The target was a bacterial transcriptional regulator.

Target sequence: MDSKMPEIARFYGIVIKLFFGDHPPPHFHAVYGEHIGLFNIDTMEMIEGDLPGRARKLVNEWATMYQSELKEMWNKQEFHNLPPLD

Starting minibinder sequence: QPKLSEKEIIDAIIKEAKVERFDQENFAVYAFEALRAWREINGASGKVQQRLFKEALKRYKELMAQ

The predicted pose of the binder on its target:
């Protein structure tokens, strides 16, 4: 992982990324075309952004499955790929 | 931190992204966060932030296509 913003997962045109050294609260970004959403890892609410409703639902579904892993990666600042949403 | 104009913040974002050689997805994350910080410094609205974000995305995509 040489990137400052490593890709964690990719599914249905959505790319999940973390940002090294970013500010609290723990969060990740979901990129979907020209849209982006900033999600709180603890609450799974979209803090900011404009993801279409279907993309936001897919992100929430995926992130809920991997919440523990997302929290761990954020806390350790050690990032690795996670499985895509089926 | 000096207040940057709308043009100046987009120019700065593009300049940094070229130095870092961001792909399009990395650019989106970087630009979004840079514009969030700029919005707070300048007291701008979320609508202004979103407009500039789309403008920055378009400009970077055009540059990478050259």
């Amino acid at each position: 992982m040489d990137s400052k913003m490593p890709e964690i997962a990719r599914f249905y045109g959505i790319v999940i990324k973390l940002f090294f050294g970013d500010h609290p609260p723990p969060h990740f970004h979901a990129v979907y075309g020209e849209h982006i959403g900033l999600f709180n890892i603890d609450t799974m609410e979209m803090i900011e952004g404009d993801l279409p409703g279907r993309a936001r639902k897919l992100v929430n579904e995926w992130a809920t499955m991997y919440q523990s892993e997302l929290k761990e990666m954020w806390n350790k600042q050690e990032f690795h790929n996670l499985p895509p949403l089926d | 931190q000096p207040k940057l104009s709308e043009k100046e913040i987009i120019d700065a974002i593009i300049k940094e992204a070229k130095v870092e050689r961001f792909d399009q997805e990395n650019f989106a994350v970087y630009a979004f966060e840079a514009l969030r910080a700029w919005r707070e410094i300048n007291g701008a609205s979320g609508k202004v932030q979103q407009r500039l974000f789309k403008e920055a995305l378009k400009r970077y995509k055009e540059l990478m296509a050259q």

Binding was never measured, and all structures and outcomes described here are computational predictions.

The first design carried I14M, in helix 1 of the binder, where Ile14 made no consistent contact with the target. In the model, the mutation seemed inconsequential for binding. Met14 did not engage the target either, as might be expected of a position outside the interface, and the starting sequence remained the best design so far.

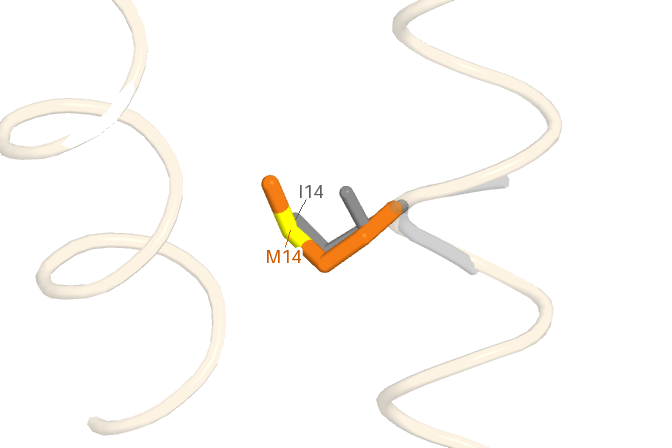
The I14M site, with the old side chain in gray and the new one in orange; target residues, blue in the close-ups, are too distant to appear here. Each close-up shows one of several predicted models, with close polar atoms joined by dashes; some don't hold up in repeat predictions, and the text doesn't count them.

The next mutation was V29W, in helix 2, where Val29 lay against Met5, Lys17, Phe19 and His29 of the target. The binder with V29W was predicted to bind far less avidly than the best design so far. No reliable bound arrangement emerged, so the contacts of Trp29 could not be assigned. The bulky indole probably did not fit a space suited to a small branched side chain, and valine was kept.

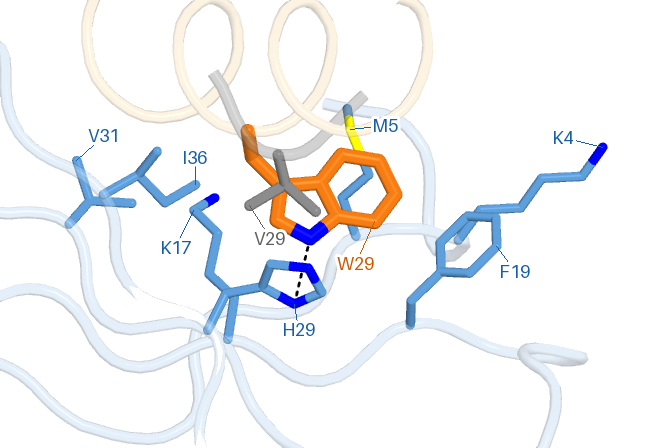
V29W among target residues Lys4, Met5, Lys17, Phe19, His29, Val31 and Ile36.

In helix 3, Q50M replaced a glutamine that formed a hydrogen bond with the target's Asp50. When this mutation was introduced, predicted binding improved. The binder's Met50 rested on target Gly49 and Asp50. Elsewhere, binder Lys61 settled against target Glu34, while binder Arg36 lost its salt bridge to target Glu48. Covering this surface with a flexible nonpolar side chain may have been worth more than a hydrogen bond for which water could compete. Q50M was carried forward.

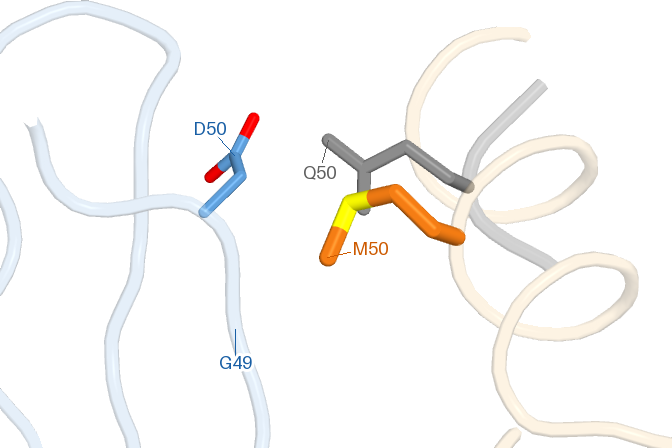
Q50M beside Gly49 and Asp50 of the target.

On this background, F32L altered a helix 2 residue whose ring touched the target's Ile36, Leu38 and Glu48. The binder bearing F32L was computed to adhere about as well as the best design so far. Leu32 kept the contacts with Ile36 and Leu38 but not Glu48, and binder Lys54 lost a hydrogen bond to the backbone of target Glu34. This largely aliphatic patch apparently did not require an aromatic partner, but the mutation was not adopted.

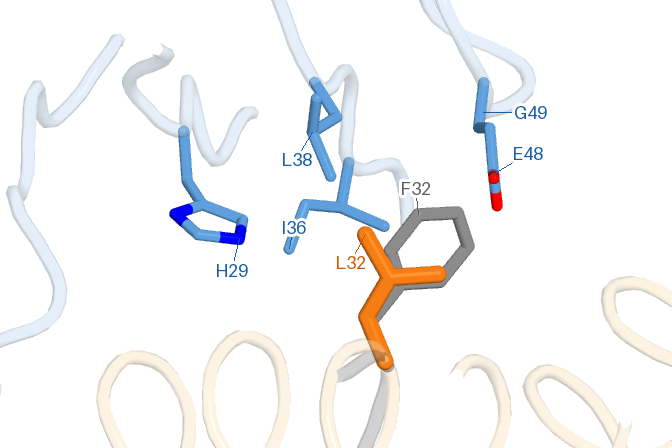
F32L with the target's His29, Ile36, Leu38, Glu48 and Gly49.

K54Q changed that helix 3 lysine, which both bonded to the backbone of target Glu34 and formed a salt bridge with target Asp50. Placed in the best design so far, the mutation appeared unfavorable to modelled binding. Gln54 only grazed Glu34, and binder Met50 lost contact with target Asp50, although binder Arg36 again paired with target Glu48. Removing a positive charge from this acidic neighborhood was a plausible cause, and the lysine stayed.

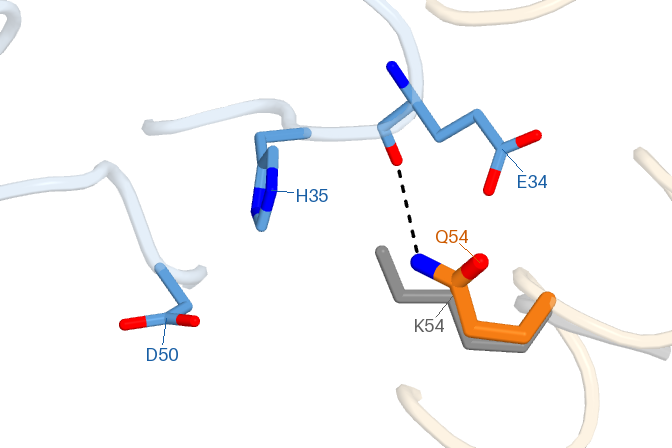
K54Q near target residues Glu34, His35 and Asp50.

Another design, K54Y, put an aromatic residue in place of the same lysine and its links to target Glu34 and Asp50. This binder was expected to bind less avidly than the best design so far. Tyr54 made hydrogen bonds to the target's His35 and Asp50, but binder Met50 again came away from Asp50. Since neither neutral replacement matched lysine, its charge, or its compatibility with the packing of Met50, probably mattered. Lys54 was retained.

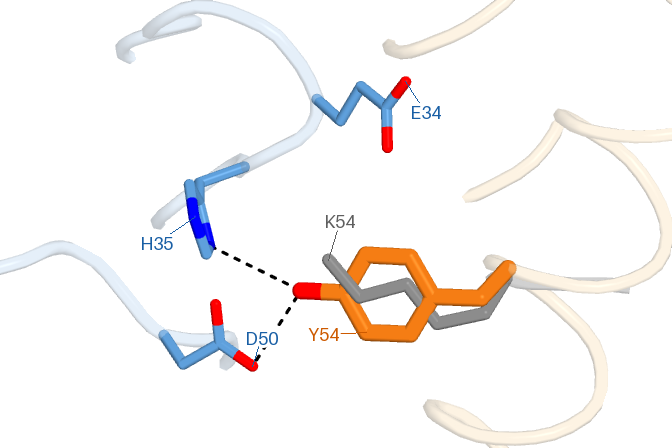
K54Y shown with Glu34, His35 and Asp50 of the target.

F22N lay in the binder loop preceding helix 2, where Phe22 leaned on the target's Met5. With this mutation introduced, computed binding declined. Asn22 found no lasting partner, binder Tyr30 also lost touch with Met5, and binder Glu33 gave up a hydrogen bond to target His27, while the salt bridge from binder Arg36 to target Glu48 returned. A short polar amide was presumably poor cover for the nonpolar Met5, and the design was set aside.

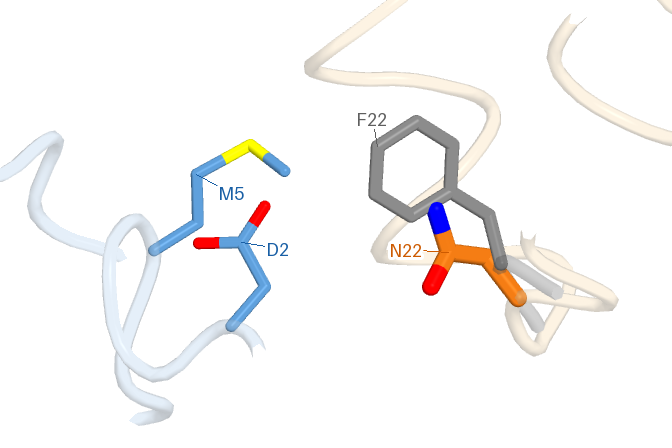
F22N alongside target residues Asp2 and Met5.

In helix 2, E25M replaced a glutamate that formed a salt bridge with target Arg10, touched Val15 and sat near the like-charged Glu7. The binder bearing E25M was predicted to hold the target less well than the best design so far. Met25 contacted target Val15 and Val31, and binder Asn26 gained a hydrogen bond to target Asp2. The lost pairing with Arg10 seemed to outweigh these gains and any relief of repulsion, so Glu25 remained.

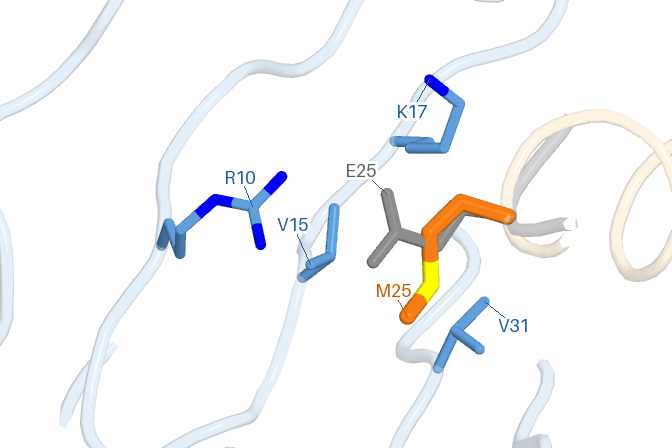
E25M with Arg10, Val15, Lys17 and Val31 of the target.

E33Q concerned another helix 2 glutamate, which lay against the target's Phe19 and His29, hydrogen-bonded to His27 and His29, and stood close to the acidic Asp22. The mutation seemed to make little difference to predicted binding. Gln33 preserved the packing and exchanged the histidine hydrogen bonds for one to Asp22, while a few contacts shifted elsewhere. Easing the repulsion may have roughly offset the lost bonds. The best design so far was unchanged.

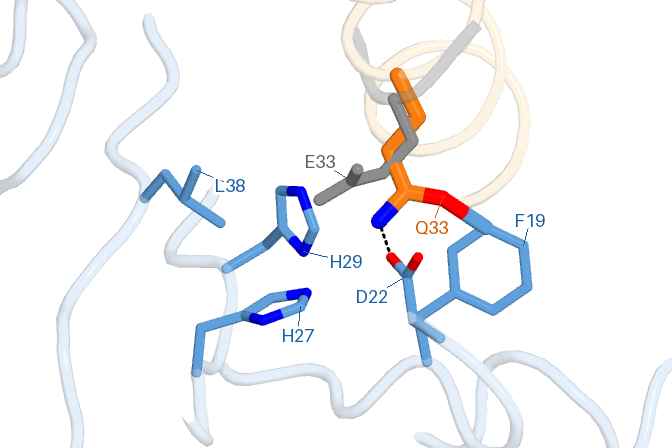
E33Q surrounded by target residues Phe19, Asp22, His27, His29 and Leu38.

Further along helix 2, R39Y replaced an arginine paired with the target's Glu48. According to the model, this binder would bind about as avidly as the best design so far. Tyr39 had no persistent contact, but Glu48 acquired other binder partners in Arg36, Lys47 and the backbone of Val48. These may have compensated for the missing salt bridge and for contacts lost at target His27 and Glu34. The mutation was not kept.

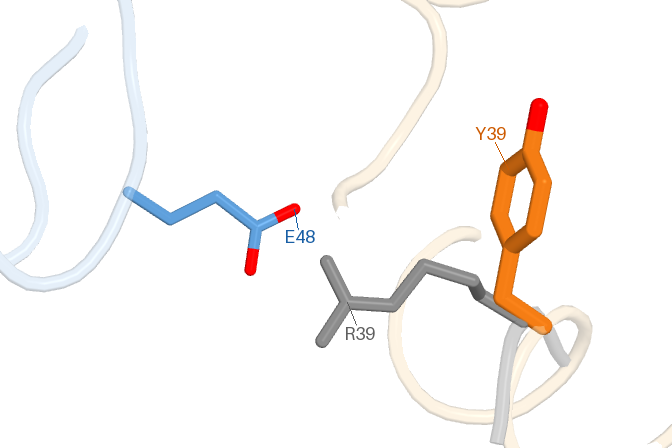
R39Y and the target's Glu48.

M64Q, near the end of helix 3, changed a methionine that had no regular contact with the target. When it was introduced into the best design so far, predicted binding held steady. Gln64 likewise stayed out of the interface and no other contact changed, which probably explained the indifference. Met64 was left in place.

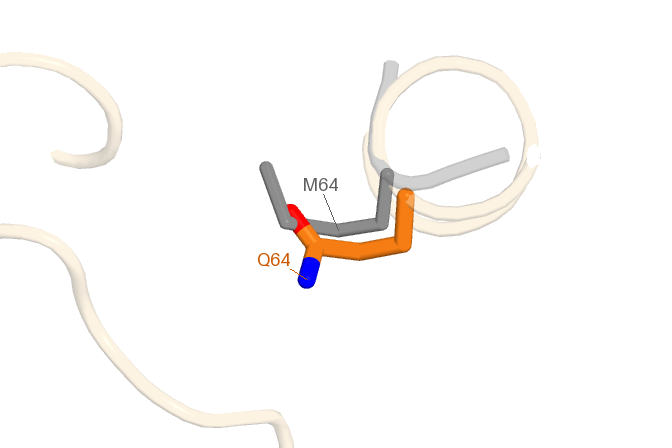
The M64Q site, with no target residue near enough to be drawn.

F32M returned to the binder phenylalanine that sat on target Ile36, Leu38 and Glu48. The binder bearing this mutation was computed to adhere better than the best design so far. Met32 kept all of these partners, including the Glu48 that leucine had missed, although binder Lys54 again lost its bond to the backbone of target Glu34. The contacts alone did not explain the advantage over phenylalanine; a long, flexible chain may simply have fitted the strand surface more closely. F32M was carried forward with Q50M.

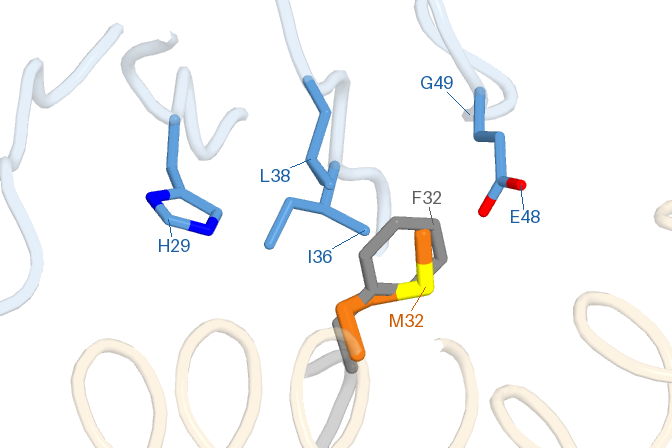
F32M among His29, Ile36, Leu38, Glu48 and Gly49 of the target.

One turn earlier in helix 2, A28M replaced an alanine in marginal contact with the target's Val31 and Ile36. Placed in the best design so far, it appeared favorable to modelled binding. Met28 extended across target Val31, Glu34, His35 and Ile36, probably burying surface that a methyl group could not reach. Binder Lys54 lost its salt bridge to target Asp50, suggesting that this particular pairing was not indispensable. A28M joined the retained mutations.

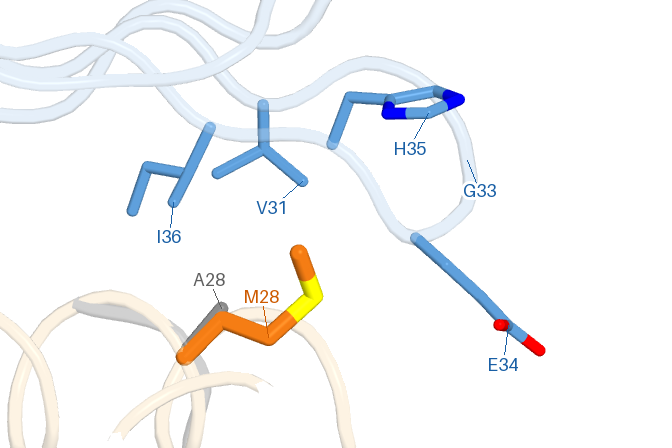
A28M with target residues Val31, Gly33, Glu34, His35 and Ile36.

K61N altered a helix 3 lysine that lay along the target's Glu34 and formed a salt bridge with it. The resulting binder was expected to bind about as avidly as the best design so far. Asn61 hydrogen-bonded to the same glutamate, so a neutral polar contact apparently sufficed here. The mutation was not taken up.

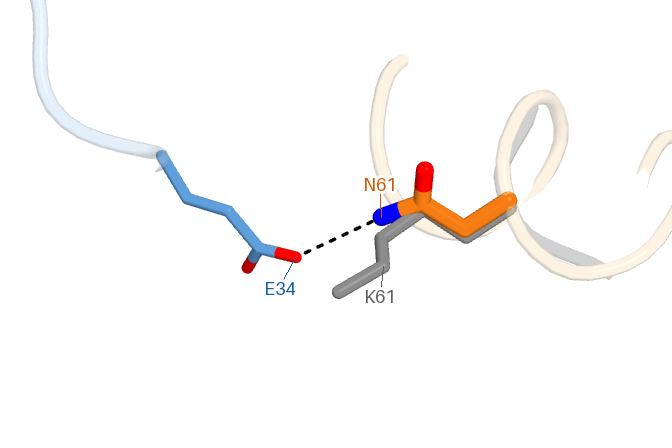
K61N next to Glu34 of the target.

F22M revisited the binder's loop phenylalanine, which rested on target Met5. On its introduction, computed binding stayed about level. Met22 contacted the target's Met1 instead. Taken with the asparagine result, this suggested that the position needed a sizeable nonpolar side chain to meet the target's N-terminal segment, though not necessarily a ring. Phe22 was kept.

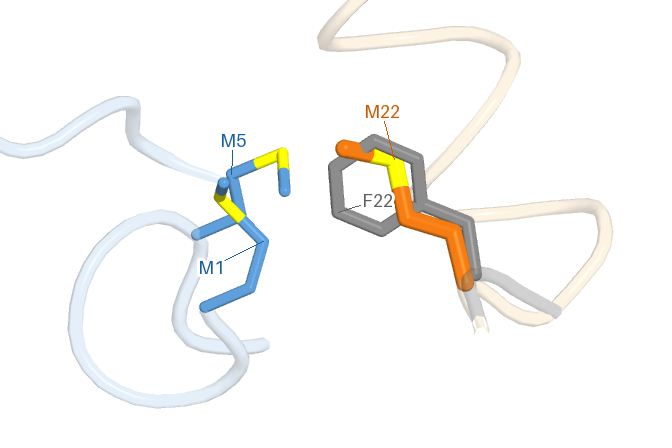
F22M with the target's Met1 and Met5.

N26W replaced a helix 2 asparagine that hydrogen-bonded to target Asp2 and Lys17 and touched Met5. The binder bearing N26W was predicted to hold the target less well than the best design so far. Trp26 kept only the Met5 contact, while binder Phe22 parted from Met5 and binder Val29 from target Phe19. The large ring probably disturbed its neighbors in addition to removing the hydrogen bonds, and it was not retained.

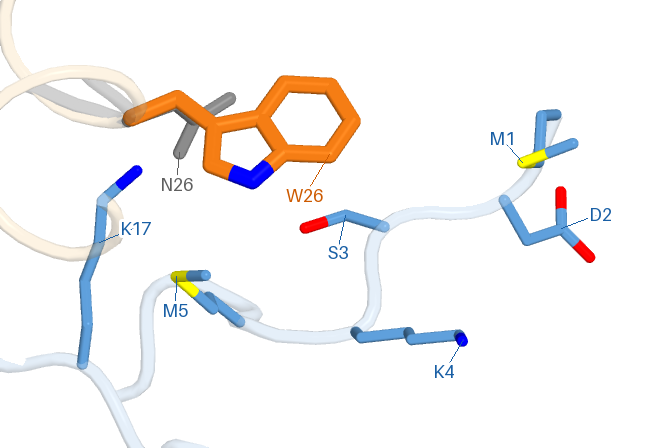
N26W beside target residues Met1, Asp2, Ser3, Lys4, Met5 and Lys17.

The best design overall combined A28M, F32M and Q50M. It was predicted to bind far better than the starting design, and its interface was modelled with confidence.

Final sequence: QPKLSEKEIIDAIIKEAKVERFDQENFMVYAMEALRAWREINGASGKVQMRLFKEALKRYKELMAQ

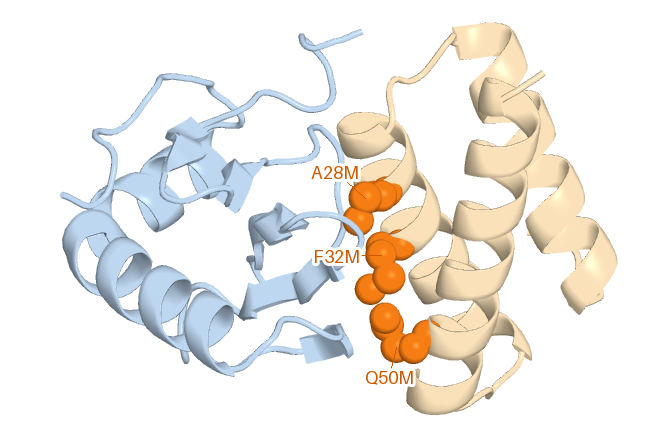
The whole final complex, with the target in pale blue, the binder in pale orange and the side chains introduced by A28M, F32M and Q50M as orange spheres.

Taken together, the predictions favored a binder that laid helix 2 across the target's strands, with support from helix 3. Flexible nonpolar side chains suited binder position 28, over target Val31 and Ile36, position 32, over Ile36, Leu38 and Glu48, and position 50, over Gly49 and Asp50. Methionine was the best residue tried at each. Binder position 29 favored a compact valine against target Met5, Lys17, Phe19 and His29, and position 22 a large hydrophobic residue facing the target's N-terminal methionines.

Around this packing, the predictions favored keeping particular polar residues on the binder: Glu25 opposite target Arg10, Asn26 between target Asp2 and Lys17, and Lys54 near target Glu34 and Asp50. Binder positions 33, 39 and 61 tolerated the single replacements tried, as did positions 14 and 64 outside the interface. The changes to avoid, on this evidence, were tryptophan at position 26 and especially at 29, a small polar residue at 22, and loss of the charge at 25 or 54.